The target is a Schlafen AlbA-2 domain-containing protein from an unclassified Acinetobacter.

Target sequence: MTDYFQNLVLQLLQEPSEQEWLEFKENYHSAEEIGERISALSNGACLCNKRYGYLVFGIKDHDQSIVGTNFDPKKQKAKGNEDLEFWLLARLNPRIDFKIHELDIDGKHLVVFEIPATSGSPVSFLHEAYIRIGSYTKKLKDYPDKAKKIWQSMETDWSAEICPDATLQDLDPIAIATARQLFIPHQYYCAGSGTKEPVNQ

Starting minibinder sequence: SKEKRRLKKRLFAIKDAIDAEATAEVKNGVSPEKAFKKAVRELEKGYKVVMKAAKKAGLKEAQRDLRKILKNIKEVFKELEKKYS

Predicted structure:
């Protein structure tokens, strides 16, 4: 496991700066900043057809040198003395199953947020969706062409014989019924008869 | 464990559904206060179901995590109420 993430970081360091799906940070600043970054990197990964976005702590962005961080994501508290991970998960919509990895490279401590790309809808933090533009995190609402591409990503995947994502299997029946009410147009392409009709509940 | 992760995912899924309903109500003219106070009550009902399953399974770490998750989601609903007010 550790060797895999060491190799991953070394590969990420070979990427050009200003990627929509990748951000290097030297240190922790705030939980809000991380939440905005998870939104932006999940959305950016979708736009770039990447499986994951990455937020990596312990790296200077300007020269990509590995300097390490004292950030401990398992002990870090967010506002109100809350666990960082639960604080972030509660504020992301839809839910994003990001993972936090800790590793050492040459005695330097690094923290990697592995963030699944979204599909079919933008990820928001407190009902605001973000993207990376150059080196900046911007509100997605100011870039409607990019927002449209993220919404359309599910339509492209629909033509591959797969109905709406199997992640609905993990939802409570009540949550699934509510989601179907909100997103029914995409489901009617799976009617199975060759005739495309809306699926009503 | 897999069961602990599944229970936590259930609570977050319940939150997402309730969030969507409360947001739709606000957009249809329900006051943010009324919509999100209802959301908290519905969240607590869903939480009790998930917590009961965690207790039945003897998953003490999951029970602790579920309490923390509930507190965070309640805070989010207060923040969203303020955002739409």
């Amino acid at each position: 496991m550790t060797d895999y993430f060491q190799n991953l970081v070394l590969q990420l360091l070979q990427e050009p700066s200003e990627q929509e799906w990748l951000e290097f940070k030297e240190n922790y600043h705030s939980a809000e900043e991380i939440g905005e970054r998870i939104s932006a990197l999940s959305n950016g990964a979708c736009l770039c057809n990447k499986r994951y976005g990455y937020l990596v702590f312990g790296i200077k962005d300007h020269d990509q040198s590995i300097v390490g961080t004292n950030f401990d994501p398992k002990k870090q508290k967010a506002k109100g003395n809350e666990d960082l991970e639960f604080w972030l998960l509660a504020r992301l919509n839809p839910r994003i199953d990001f993972k936090i990895h800790e590793l050492d490279i040459d005695g330097k401590h690094l923290v990697v947020f592995e963030i699944p790309a979204t599909s079919g809808s933008p990820v928001s933090f407190l009902h605001e969706a973000y993207i990376r533009i150059g080196s900046y995190t911007k509100k997605l609402k100011d870039y409607p062409d990019k927002a449209k591409k993220i919404w359309q990503s599910m339509e492209t995947d629909w033509s591959a014989e797969i109905c709406p994502d199997a992640t609905l299997q993990d939802l409570d029946p009540i949550a699934i019924a509510t989601a179907r009410q909100l997103f029914i147009p995409h489901q009617y392409y799976c009617a199975g008869s060759g005739t495309k009709e809306p699926v009503n509940q | 464990s897999k069961e602990k992760r599944r229970l936590k995912k259930r609570l977050f899924a319940i939150k997402d559904a309730i969030d969507a309903e409360a947001t739709a109500e606000v957009k249809n003219g329900v006051s943010p206060e009324k919509a999100f106070k209802k959301a908290v009550r519905e969240l607590e009902k869903g939480y009790k179901v998930v917590m009961k399953a965690a207790k039945k399974a003897g998953l003490k770490e999951a029970q602790r995590d579920l309490r923390k998750i509930l507190k965070n989601i309640k805070e989010v609903f207060k923040e969203l109420e303020k955002k739409y007010s």

All structures and binding outcomes here are computed predictions, not laboratory measurements.

## Variant 1: K15→M and V40→E

Binder K15, on helix 1, hydrogen-bonds to the target backbone at A90 and L92, while V40, on helix 2, has no lasting target contact. Together, K15→M and V40→E greatly hurt predicted binding.

The variant cannot be placed on the target with confidence. Methionine lacks the amino group that lysine offers to backbone carbonyls, which is a plausible cause, but the new charge at position 40 may also matter. The starting design stays.

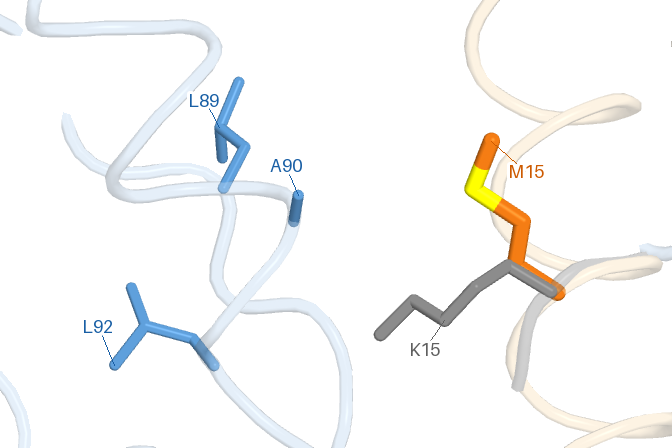
K15→M near target L89, A90 and L92, with the variant laid onto the earlier pose; the old side chain is gray, the new one orange and the target residues blue. These views use one predicted model apiece and draw its polar contacts as dashes; the text counts only contacts that most of the models share.

## Variant 2: K83→E

Binder K83, on helix 3, rests against target H127. In the K83→E variant, predicted recognition of the target is much poorer.

The glutamate only grazes target L126 and no longer lies against H127. Lysine's longer hydrocarbon stem probably suits the histidine ring better, and a negative charge may be unwelcome on a target loop that includes E128. K83 is kept.

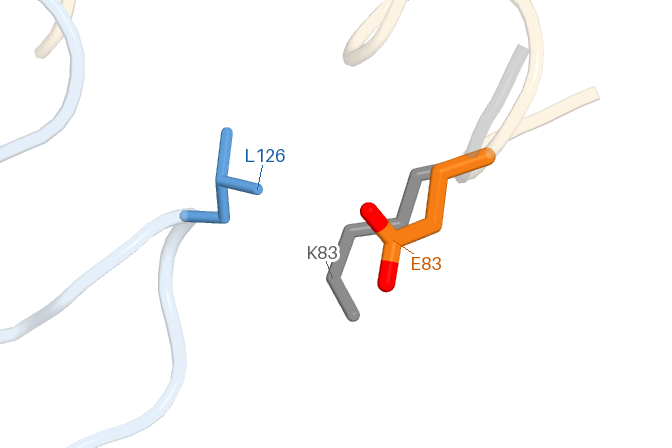
K83→E beside target L126, with the old binder laid onto the new pose.

## Variant 3: A13→V

Binder A13, on helix 1, brushes target D172 and A175. Comparing A13→V with the best design so far gives roughly a tie in predicted binding.

The binder shifts, and the valine lightly touches target R95. One marginal contact seems to replace another, and the mutation is not carried forward.

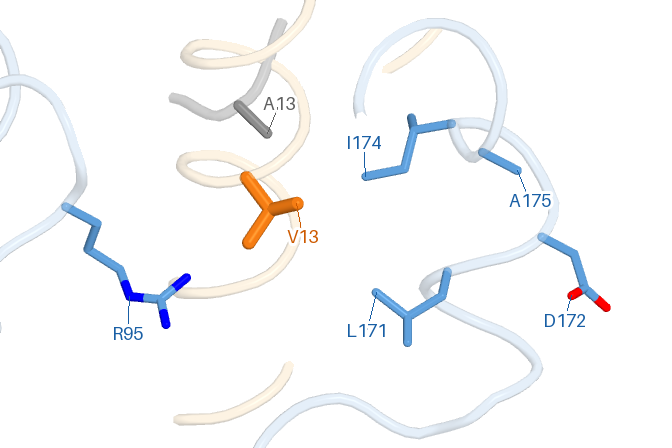
A13→V with target R95, L171, D172, I174 and A175.

## Variant 4: K71→H and Y84→Q

Both positions lie on binder helix 3. K71 lies against target E82 and forms a salt bridge with it, while Y84 packs against and hydrogen-bonds to target H127. The pair K71→H and Y84→Q is predicted to be a major setback.

No reliable binding arrangement emerges. Histidine is shorter than lysine and mostly uncharged, and glutamine has no aromatic ring, so either mutation could be responsible. Both are dropped.

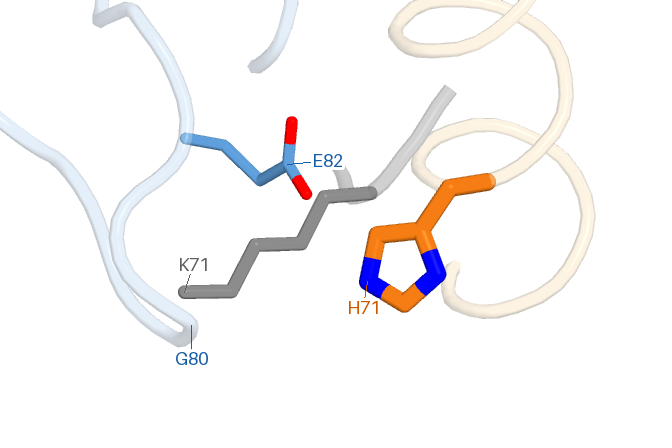
K71→H near target G80 and E82.

## Variant 5: D19→T

Binder D19, on helix 1, hydrogen-bonds to target N93 and H127 and also packs against that histidine. The D19→T change severely hurts modelled binding.

The binder's position on the target becomes uncertain. Aspartate's carboxylate can accept hydrogen bonds from separate target loops at once, and threonine's short, neutral side chain probably cannot span them. D19 stays.

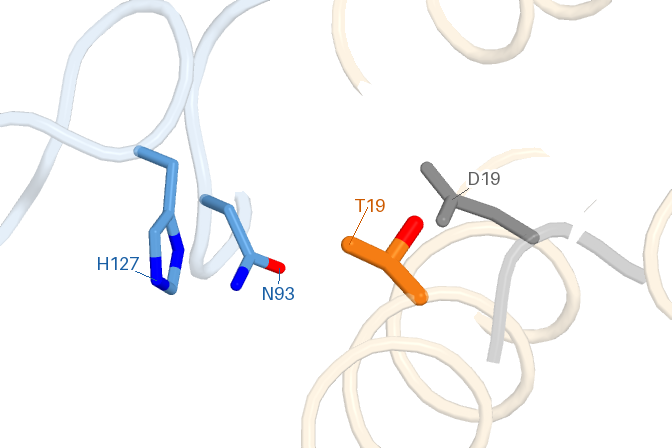
D19→T with target N93 and H127.

## Variant 6: K15→F

Here binder K15, the hydrogen-bond donor to the backbone of target A90 and L92, changes alone. On evaluation, K15→F sharply weakens predicted binding.

There is no dependable model of the complex. Phenylalanine is bulky and its ring cannot donate those hydrogen bonds, which suggests that this site needs lysine's polar tip. The mutation is discarded.

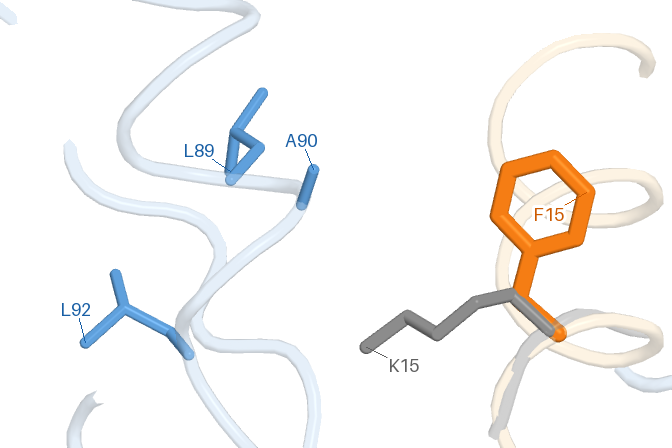
K15→F near target L89, A90 and L92, with the variant laid onto the earlier pose.

## Variant 7: A13→M

Binder A13 makes only glancing contact with target D172 and A175. With A13→M, computed recognition of the target is far poorer.

The variant finds no convincing placement. Since valine is tolerated here, the longer methionine may exceed the available room, though there are no contacts to confirm this. Alanine remains.

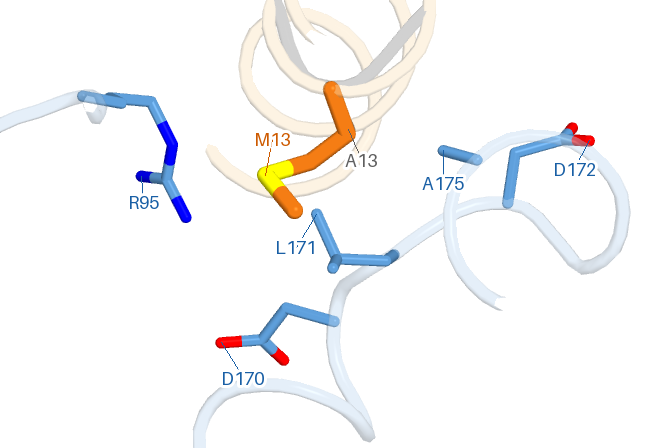
A13→M near target R95, D170, L171, D172 and A175, with the variant laid onto the earlier pose.

## Variant 8: R5→E

Binder R5, early in helix 1, has no consistent partner on the target. Between R5→E and the best design so far, the predicted advantage goes to the variant.

The glutamate just reaches target R95. So light a contact suggests an electrostatic effect: this end of the binder is rich in positive residues, including K9 close to R95, and reversing one charge may ease the repulsion. R5→E is carried forward.

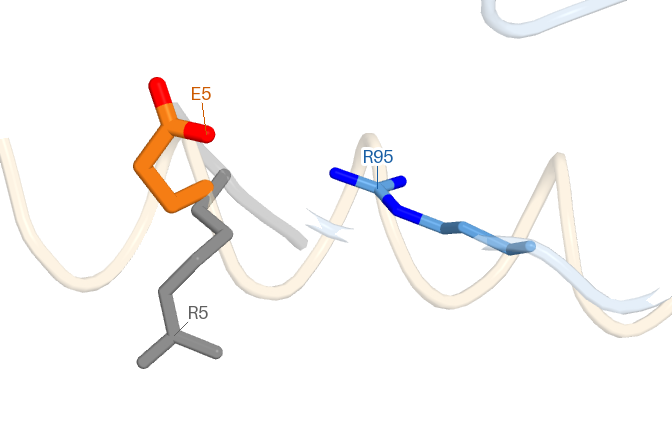
R5→E with target R95.

## Variant 9: K15→F and E42→L

In the best design so far, binder K15 hydrogen-bonds to the backbone of target L92, and E42, on helix 2, makes no stable target contact. Combining K15→F with E42→L is expected to be a setback for binding.

The binder moves, placing F15 against target R95 and L42 against target L182. Binder R10 and D16 gain salt bridges to target D172 and R95, respectively, and binder A17 meets target F183. These additions apparently do not make up for the lost backbone bond, although the effects of the two mutations cannot be separated. Neither is kept.

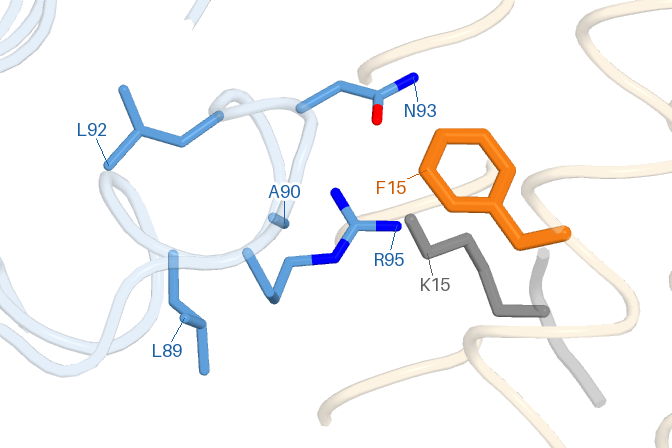
K15→F with target L89, A90, L92, N93 and R95.

## Variant 10: F12→W

Binder F12, on helix 1, sits against target L89, A90 and R95. The F12→W change is about neutral for predicted binding.

Tryptophan covers the same residues, and binder K15 regains its hydrogen bond to the target backbone at A90. The patch seems to accept either aromatic side chain without rewarding the larger one, so F12 stays.

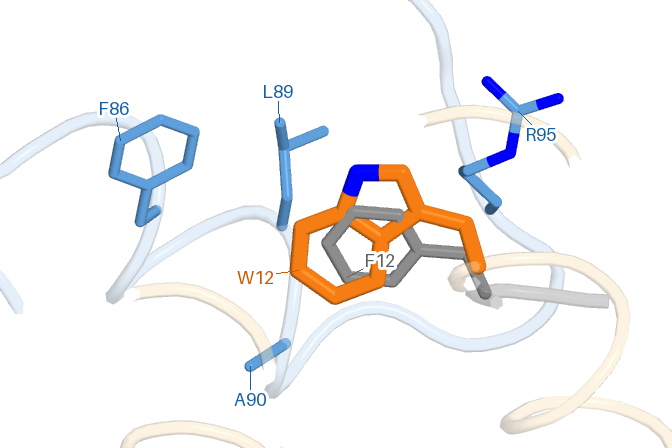
F12→W with target F86, L89, A90 and R95.

## Variant 11: V76→T

Binder V76, on helix 3, packs against target A90 and R91. When modelled, V76→T helps binding greatly.

The pose adjusts, and threonine keeps that packing while adding a hydrogen bond to the backbone of A90. Threonine is nearly valine's shape, with a hydroxyl in place of one methyl group, so it probably satisfies a backbone carbonyl at little cost in fit. V76→T joins R5→E in the best design so far.

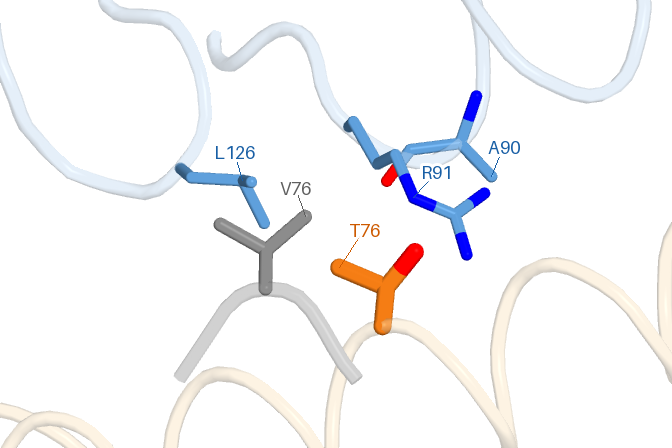
V76→T with target A90, R91 and L126.

## Variant 12: N72→Y

Binder N72, on helix 3, hydrogen-bonds to target E82 and touches both E82 and F86. The N72→Y variant is predicted to recognize the target less well.

The tyrosine spreads over target E82, D83, F86 and W87 and hydrogen-bonds to the D83 backbone. The binder shifts, bringing its K8 against target F86 and its E75 and T76 into polar contact with target R91. However, binder K71 loses its packing and salt bridge with E82. The large ring may displace interactions worth more than those it adds, and N72 is retained.

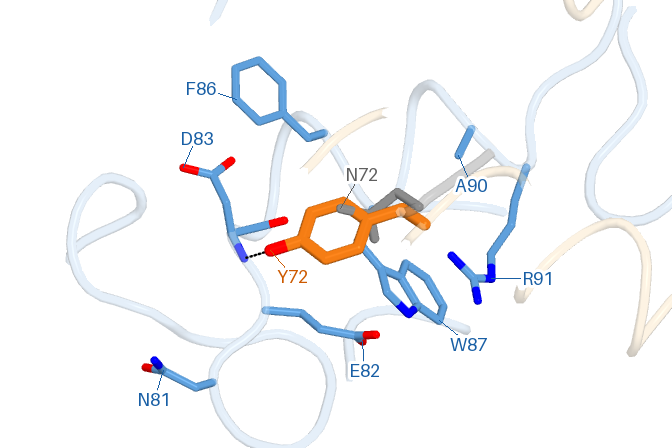
N72→Y among target residues including E82, D83, F86 and W87.

## Variant 13: A24→Q and Y84→L

Binder A24, on helix 1, has no regular target contact, whereas Y84 holds target H127 through packing and a hydrogen bond. A24→Q with Y84→L is a large setback in the predictions.

Neither new residue engages the target steadily. Binder E79 and K83 also lose their packing against target L126 and H127. Binder T76 trades its bond to the A90 backbone for one to target R91, and binder E75 pairs with R91 while nearing the like charge of target E82. Losing the tyrosine is the likelier cause, but it is not tested alone. Both mutations are dropped.

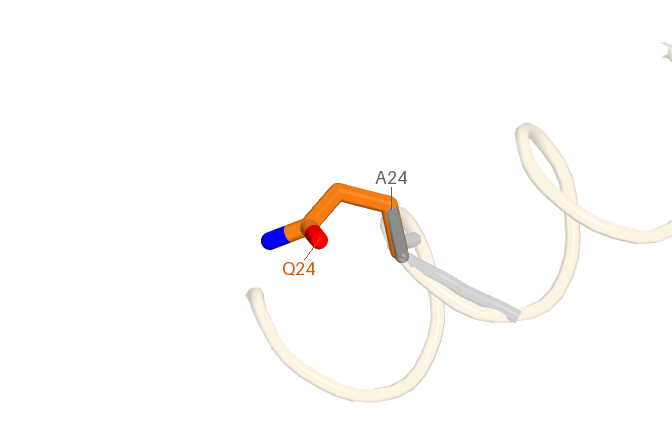
A24→Q, with the old binder laid onto the new pose and no target residue near enough to draw.

## Variant 14: D16→E and F36→W

Binder D16, on helix 1, touches target P94 and hydrogen-bonds to the backbone of R95. Binder F36, on helix 2, has no persistent target contact. The combined D16→E and F36→W change helps predicted binding.

E16 preserves the aspartate's contacts, and W36 now reaches target H127. Binder K15 gains a hydrogen bond to the backbone of target A90, and binder K83 gains a salt bridge with target E128. The larger ring may help enclose H127, and the longer acid may reach its partner more easily, but neither can be credited alone. Both are carried forward.

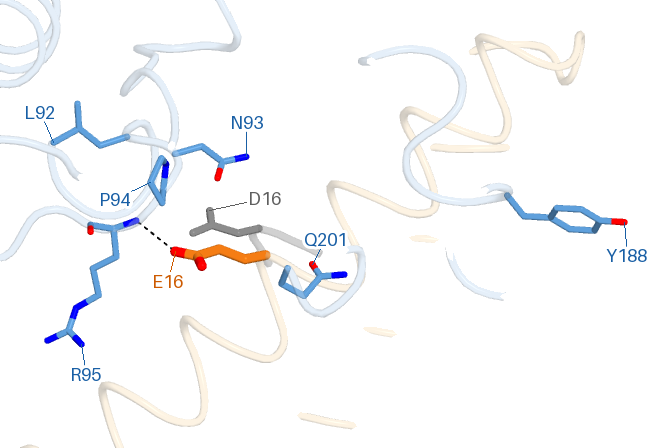
D16→E with target L92, N93, P94, R95, Y188 and Q201.

## Variant 15: T23→L

Binder T23, on helix 1, now only skims target H127. When T23→L is set against the best design so far, the predicted advantage lies with the existing design.

Leucine packs against H127, but binder W36 loses its contact there, suggesting that the two compete for space. Binder T76 again switches its hydrogen bond from the target's A90 backbone to R91. Binder K15 and K83 gain hydrogen bonds to target N93 and the L126 backbone, respectively, and binder K9 moves clear of the like charge of target R95, yet these changes apparently do not compensate. T23 stays.

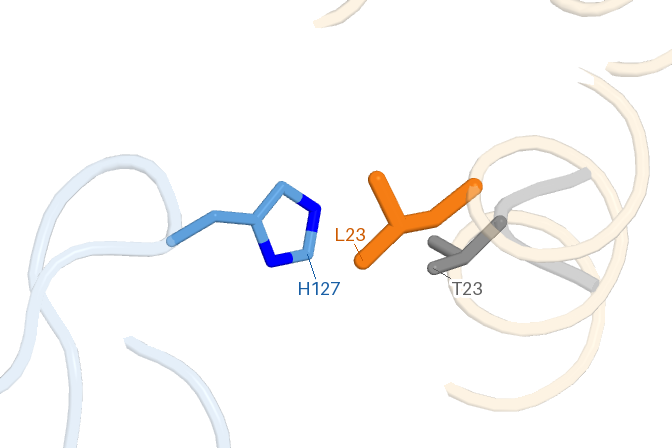
T23→L beside target H127.

## Variant 16: E75→Q

Binder E75, on helix 3, makes only slight contact with target R91 in the best design so far. E75→Q is likely a wash for predicted binding.

Glutamine touches R91 just as lightly, so the charge at this position seems to matter little in this pose. The mutation is not adopted.

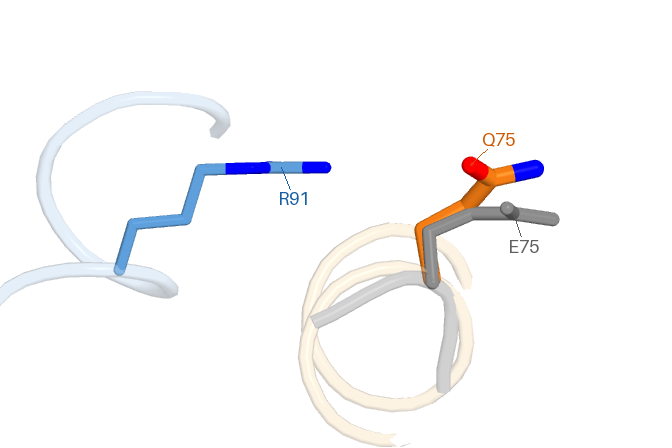
E75→Q beside target R91.

## The final design and what the target wants

The best design overall comes from variant 14 and carries R5→E, D16→E, F36→W and V76→T. Its predicted binding is far better than that of the starting design, and its interface is modelled with confidence.

Final sequence: SKEKERLKKRLFAIKEAIDAEATAEVKNGVSPEKAWKKAVRELEKGYKVVMKAAKKAGLKEAQRDLRKILKNIKETFKELEKKYS

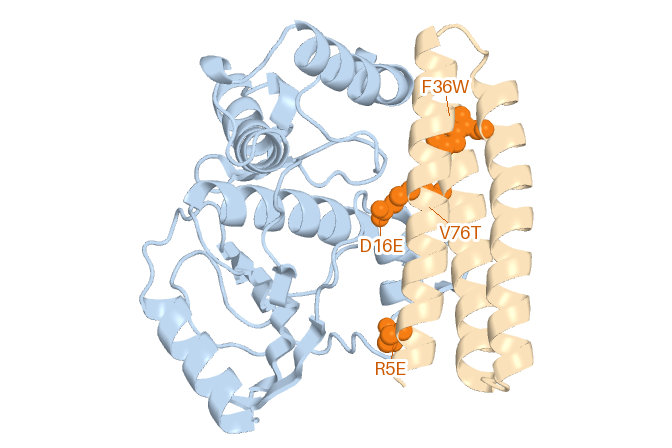
The whole final complex, with the target in pale blue, the binder in pale orange and the side chains that differ from the start as orange spheres.

The predictions favor a binder that hydrogen-bonds to the target's exposed backbone between A90 and R95. On the binder, this means lysine at 15 for A90 and L92, an acidic residue at 16 for R95, and threonine at 76 for A90, the clearest gain from a single mutation. Beside these, phenylalanine or tryptophan at 12 covers target L89 and R95, and glutamate is preferred to arginine at 5.

At target H127, the favored arrangement combines binder aspartate at 19, which also bonds to target N93, with packing from W36, L80, K83 and Y84. The evidence for W36 and Y84 comes from their contacts and from paired mutations only. At the acidic target residues E82 and D83, the favored design supplies lysines at 68 and 71 and a compact, polar asparagine at 72, while binder D65 and I69 help cover target F86.

The predictions argue against hydrophobic replacements for binder K15, threonine at 19, a negative charge at 83, and bulkier residues such as methionine at 13, leucine at 23 or tyrosine at 72. They tend to reward new contacts that leave the existing hydrogen bonds and salt bridges in place.